Q: The target is beta-hydroxyacyl-ACP dehydratase from Buchnera aphidicola: MENFVTKNKKNIIKNDVLSLLPHKYPFIFIDKIIYCNNKNYIQTLKNVSLNDLFMHSHFVNNPIFPGVHILEVMSQSAYILLKKILLCDSTIFFPLVKIQNAIFKRCVYPGDQMIINTFLKFQRHGLFSFQSIVLIKSKVIAKALIFLMHKN

The starting nanobody, numbered sequentially, is: EVQLVESGGGLVRAGGSLRLSCAASLRTDEILEMNFGWFRQDPGKEREFVAAIIRVVGDTSYPDSVKGRFTISKDNARNAVYLQMNNLKPEDTAVYYCAVGALWRKYSLNYDYWGQGTQVTVSS

Predicted structure:
Amino acid sequence: MENFVTKNKKNIIKNDVLSLLPHKYPFIFIDKIIYCNNKNYIQTLKNVSLNDLFMHSHFVNNPIFPGVHILEVMSQSAYILLKKILLCDSTIFFPLVKIQNAIFKRCVYPGDQMIINTFLKFQRHGLFSFQSIVLIKSKVIAKALIFLMHKN
Amino acid sequence: EVQLVESGGGLVRAGGSLRLSCAASLRTDEILEMNFGWFRQDPGKEREFVAAIIRVVGDTSYPDSVKGRFTISKDNARNAVYLQMNNLKPEDTAVYYCAVGALWRKYSLNYDYWGQGTQVTVSS
Repeated sequence: MENFVTKNKKNIIKNDVLSLLPHKYPFIFIDKIIYCNNKNYIQTLKNVSLNDLFMHSHFVNNPIFPGVHILEVMSQSAYILLKKILLCDSTIFFPLVKIQNAIFKRCVYPGDQMIINTFLKFQRHGLFSFQSIVLIKSKVIAKALIFLMHKN
Repeated sequence: EVQLVESGGGLVRAGGSLRLSCAASLRTDEILEMNFGWFRQDPGKEREFVAAIIRVVGDTSYPDSVKGRFTISKDNARNAVYLQMNNLKPEDTAVYYCAVGALWRKYSLNYDYWGQGTQVTVSS
């Protein structure tokens, strides 16, 4: 029998986000996968904390989650979806190669919960395009097209 | 702000059918990105999950108590969501509520806006 400590150690380390993203702390922004149909859609979650990277300096006395970090949240969500769609070898890597039509409609503050809806739009010859839309309390705060590419 | 109006409730005999409608008062790009749910409630009890749909992709969810009898659907052109209820039973009698929210879950806490409800009564 596997001992209880070994099983609990595996369960503590195992996290679908951690196993699917190539990023390491502190650049992993996605907190949780809420839903994925393993076909063309994922919903992920990011809780925004005052202790998140750069919140003390962006901006002094007015902490706002940076717009470029919102794009990174979108990109990490798309990456997770792609890994679930392809069921590919963990050594295969999909760098972000393009962001298109980024719109930021509302600021994001500490205490906000971002819900990130990301769906696959098309794929061809190793290029994958995703529409990503971020909501807070059912209001759209940002959207963009995210392009990931297969690298051998 | 989103306002939800349910319609289509009423009295029906056991084995019958009803179609509930939920219309949103605002047509915005935001409503297309949200999830719709149907819940029902007996007096003095918590709201029970009945059906949900991810509007953008059409994925659905049902509890075992209604699976195969109830169908949620969407009409993006009318900004509406429907609940087709077939083979109705007396235990389906309740006030039915439409809800909308961004988070995909079966729990009522995941929904930000609620309709006023429509009564469904199923007689023996």

All structures and binding effects here are computational predictions, not experimental measurements.

What does N35S+I54M+D59M+L103F do to the nanobody's binding? N35 grazes target Q43, I54 rests against Y35 and Y41, D59 hydrogen-bonds to Y35 and N37, and L103 touches I34.

A: It severely impairs predicted binding, leaving no reliable pose. Losing D59's hydrogen bonds may contribute, but the four mutations cannot be separated.

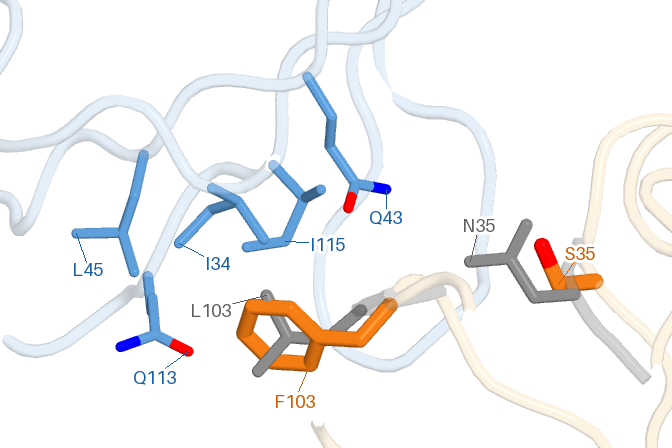
L103F and N35S near target I34 and Q43, with old side chains gray, new ones orange and target residues blue. In every panel, a dashed line is a polar contact in that particular model; the discussion ignores those that don't recur across predictions.

Q: How would A102S+Y113T change engagement? In CDR3, A102 touches target L135 and its backbone bonds to Q43 and S138; Y113 brushes K137 and S138.

A: Predicted engagement is about unchanged, so the starting design stays. S102 keeps the Q43 bond and rests against S138, while T113 makes no lasting contact. Another small residue apparently fits at 102.

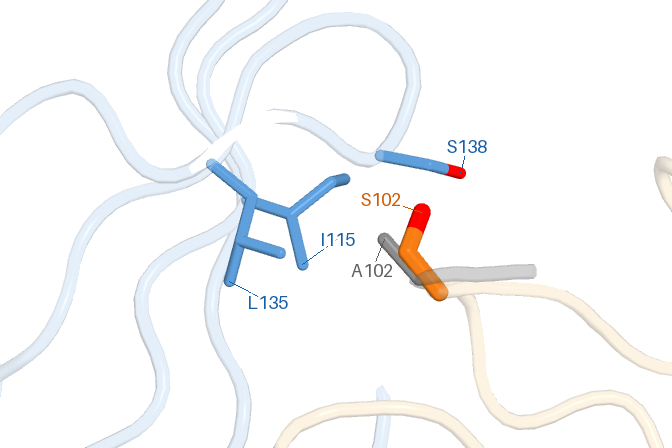
A102S near target I115, L135 and S138.

Q: Consider V57L, where CDR2's valine leans on target Y41. Does it raise, lower or preserve binding?

A: It sharply lowers predicted binding, with no dependable pose. Leucine is also hydrophobic but reaches farther, suggesting a tight fit here.

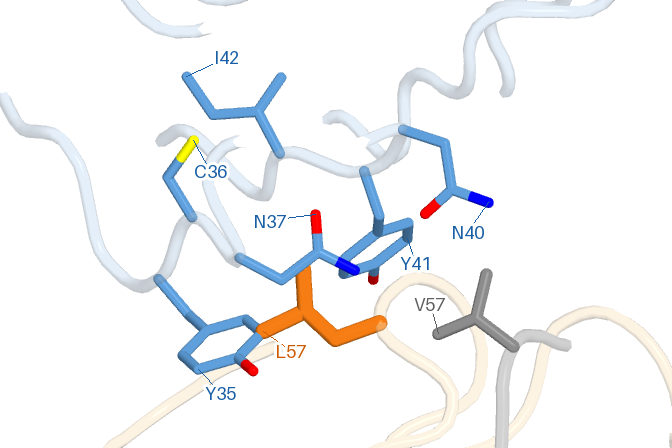
V57L overlaid on the earlier pose, near target Y35, N37 and Y41.

Q: Is D29N+D59E a gain, a loss or neutral? D29 forms a salt bridge with target K143; D59 touches Y35 and hydrogen-bonds to it and N37.

A: Roughly neutral in the prediction, and not kept. E59 preserves aspartate's contacts. N29 loses the salt bridge, but nanobody E33 now pairs with target K143, perhaps compensating.

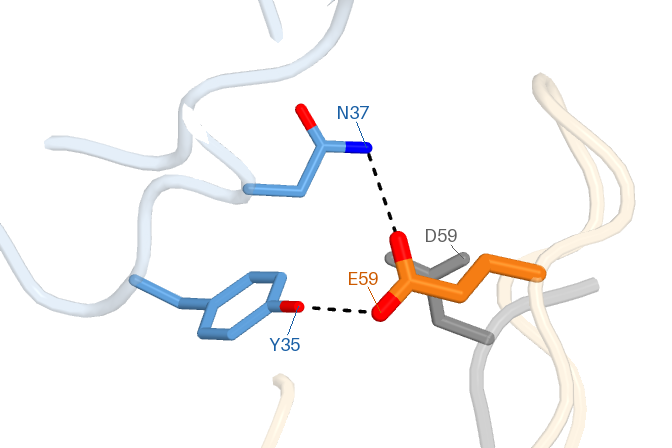
D59E beside target Y35 and N37.

Q: With V57Y replacing the valine against target Y41, is binding more or less avid?

A: Far less avid, by prediction, with no trustworthy pose. Aromatic rings can stack, but both larger residues tried here seem to fit poorly.

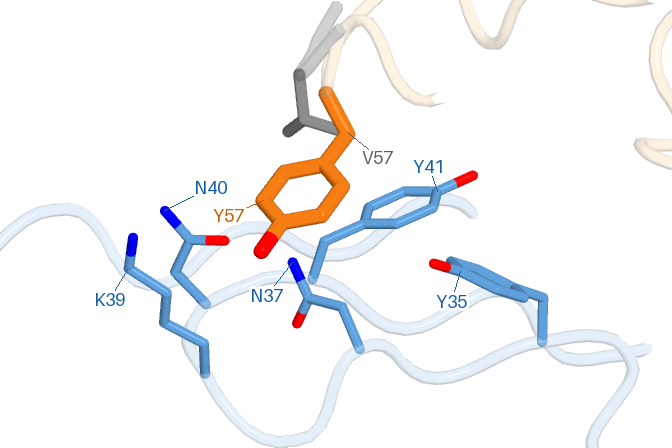
V57Y near target Y35, N37 and Y41.

Q: Would you expect D29P+E30Q+V57P+Y113F to help? D29 pairs with target K143. E30 pairs with R106, touches K139 and V140, and bonds to V140's backbone. V57 meets Y41, and Y113 grazes K137 and S138.

A: No, it should greatly hinder engagement; no reliable pose emerges. Two charges disappear and two prolines constrain the loops, any of which could matter.

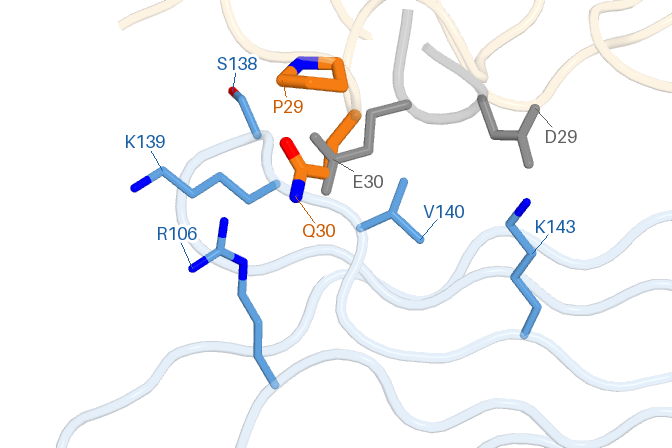
E30Q and D29P near target R106, V140 and K143.

Q: What does E30L+W104Q do? E30 holds target R106, K139 and V140, while CDR3's W104 lies against Y35 and bonds through its backbone to Q43.

A: It badly impairs modelled binding, and the pose becomes uncertain. Leucine cannot form glutamate's polar interactions and glutamine lacks an aromatic face; either may be responsible.

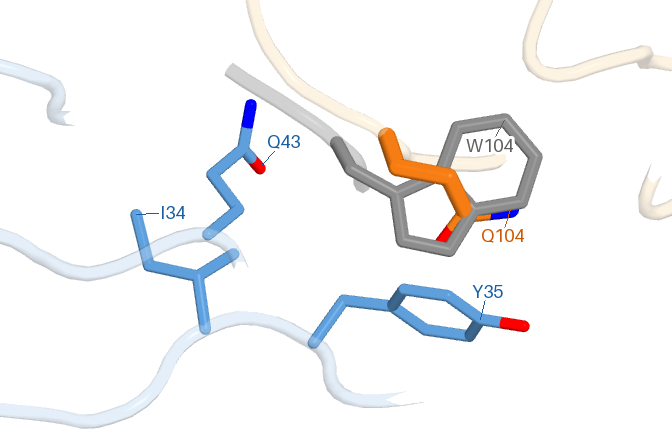
W104Q near target I34, Y35 and Q43.

Q: How would E33K+V57L change engagement? CDR1's E33 touches target I133 and L135, with a backbone bond to N117; V57 touches Y41.

A: It greatly weakens predicted engagement, giving no credible pose. V57L does that alone, so lysine's effect remains unclear.

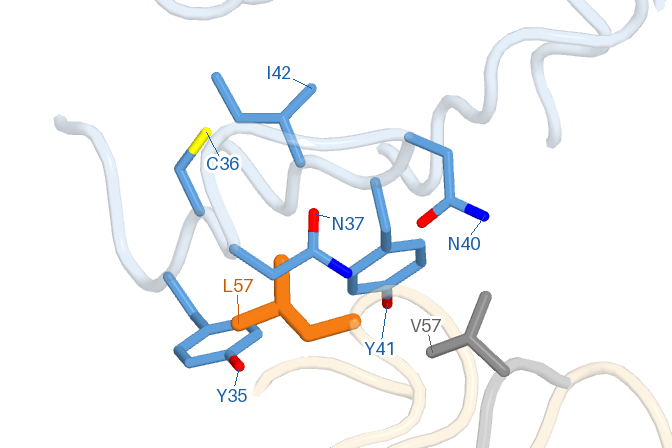
V57L superimposed on the earlier pose, near target Y35 and Y41.

Q: Consider G101Q, at a CDR3 glycine that just reaches target S138. Does binding rise, fall or hold?

A: Predicted binding falls steeply, without a dependable pose. So faint a contact cannot explain this; the loop may need glycine's compactness or flexibility.

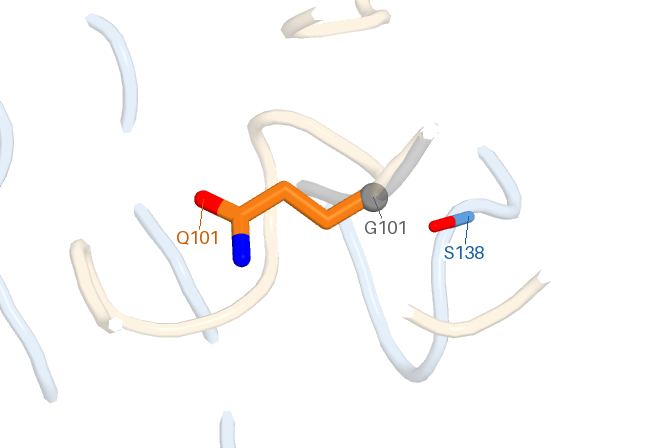
G101Q overlaid on the earlier pose, beside target S138.

Q: Is E33K alone a gain, a loss or neutral? It replaces the glutamate contacting target N117, I133 and L135.

A: A large predicted loss, with no settled pose. A positive charge may be unwelcome near the target's lysines, including K143.

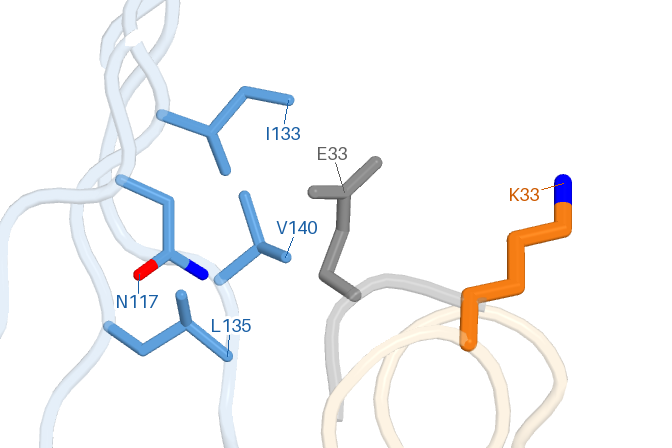
E33K superimposed on the earlier pose, near target N117, I133 and L135.

Q: Does D29E+W104F bind more or less avidly? D29 pairs with target K143, and W104 contacts Y35 and Q43.

A: More avidly, as predicted, making it the best design so far. E29 bridges both target K105 and K143 and touches V140. F104 retains tryptophan's contacts, though nanobody A102 loses target L135. Glutamate's longer reach plausibly helps, but neither mutation is isolated.

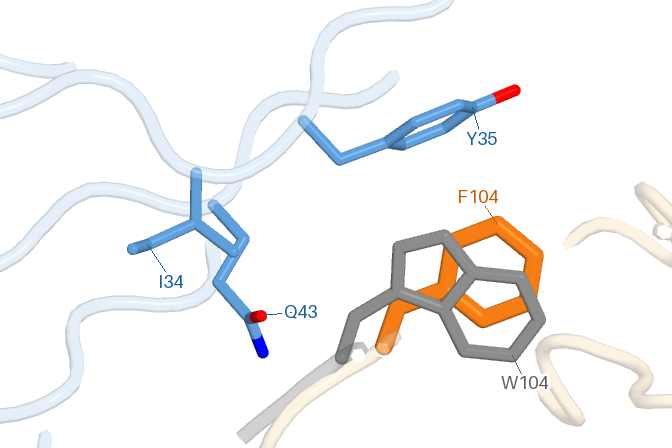
W104F near target I34, Y35 and Q43.

Q: Would adding E33Q+F104P help? E33 contacts target N117, I133 and L135; F104 lies against Y35 with its backbone bonded to Q43.

A: No, it should hinder engagement, and it is dropped. Q33 hydrogen-bonds to target N117 and keeps the hydrophobic contacts. P104 touches I34 and Y35 but loses the Q43 bond, a possible cause, since proline has no backbone NH to donate.

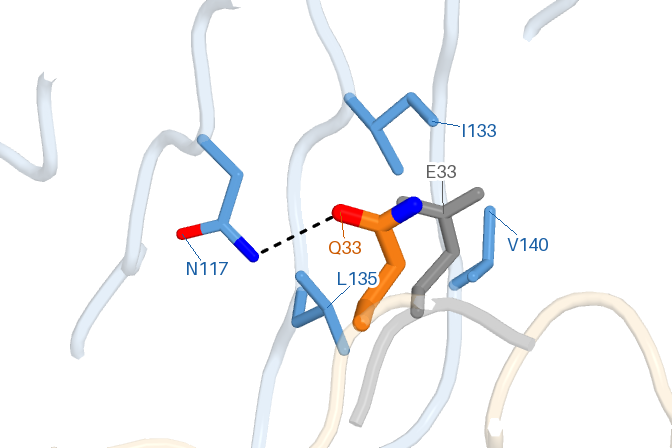
E33Q near target N117, I133 and L135.

Q: What does E30D+E33Q do? E30 pairs with target R106, touches S138, K139 and V140, and bonds to V140's backbone. E33 contacts N117, I133 and L135.

A: It leaves predicted binding about unchanged, so neither is kept. The shorter D30 retains only the K139 contact and V140 bond, suggesting the R106 salt bridge is dispensable. Q33 behaves as before, which casts more suspicion on the previous round's proline.

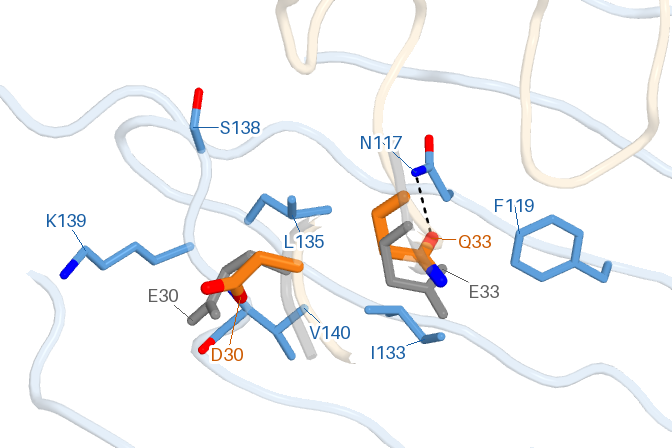
E33Q and E30D near target N117, L135, K139 and V140.

Q: How would I31F+E33Q+L103R+Y107R change engagement? I31 and Y107 have no lasting target contact, E33 meets N117, I133 and L135, and L103 touches I34 and I115.

A: It strengthens predicted engagement, and all four carry forward. F31 and R107 make no stable contacts, and Q33 bonds to target N117. R103 keeps I34 but sits near the like-charged K32, as nanobody R105 ceases to. Nanobody R55 now touches target F119, while D59 and D112 lose their bonds to target N37 and S138, respectively. These mixed changes do not explain the gain.

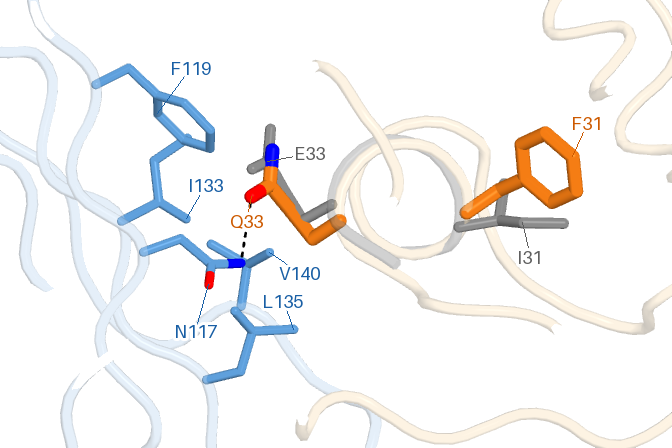
E33Q and I31F with target N117, F119, I133 and L135.

Q: Consider R55M, at the CDR2 arginine now touching target F119. Does it raise, lower or preserve binding?

A: It raises predicted binding and is kept. M55 itself makes no persistent contact, but Q33 adds a backbone bond to target N117, V56 reaches N117, and R103 reaches I115. Removing a long, charged side chain may let the loops settle closer.

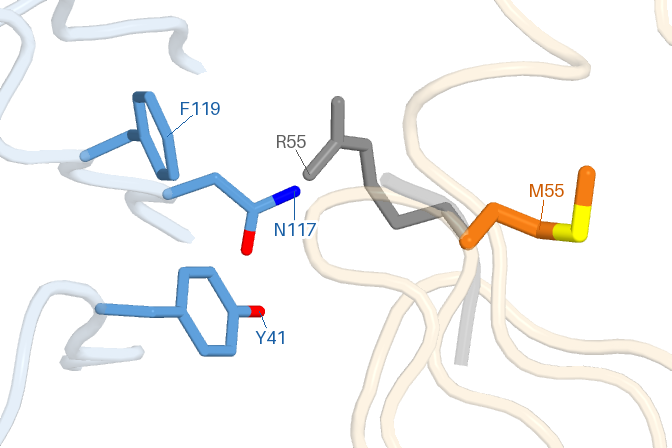
R55M near target Y41, N117 and F119.

Q: Which design is best overall, and what does this target want?

A: The best carries D29E+I31F+E33Q+R55M+L103R+W104F+Y107R, with a confidently modelled interface and far better predicted binding than the start: EVQLVESGGGLVRAGGSLRLSCAASLRTEEFLQMNFGWFRQDPGKEREFVAAIIMVVGDTSYPDSVKGRFTISKDNARNAVYLQMNNLKPEDTAVYYCAVGARFRKRSLNYDYWGQGTQVTVSS

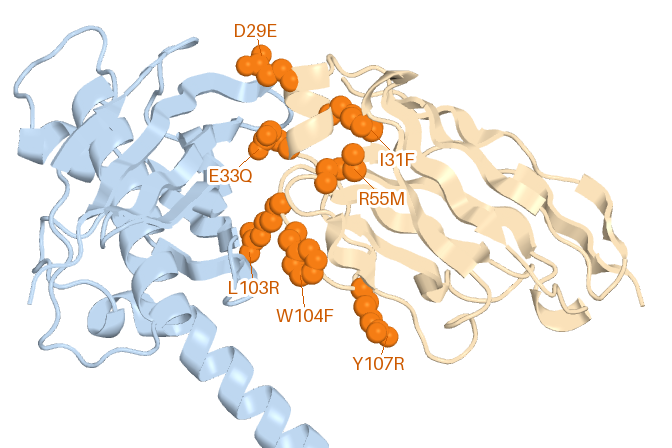
The final complex, with the target pale blue, the nanobody pale orange and mutated side chains as orange spheres.

In CDR1, the predictions favor glutamate at 29 reaching target K105 and K143, an acid at 30 bonding to V140's backbone, and glutamine or glutamate at 33 against N117, I133 and L135.

In CDR2, they favor hydrophobic I54, V56 and V57 around target Y41, an acid at 59 for Y35 and N37, and methionine over arginine at 55.

In CDR3, they favor glycine at 101, a small residue at 102 and an aromatic at 104 against target Y35, with the backbones of 102 and 104 bonding to Q43. Leucine or arginine at 103 can cover target I34 and I115.

They argue against larger residues at 57, glutamine at 101, lysine at 33 and, less certainly, proline at 104.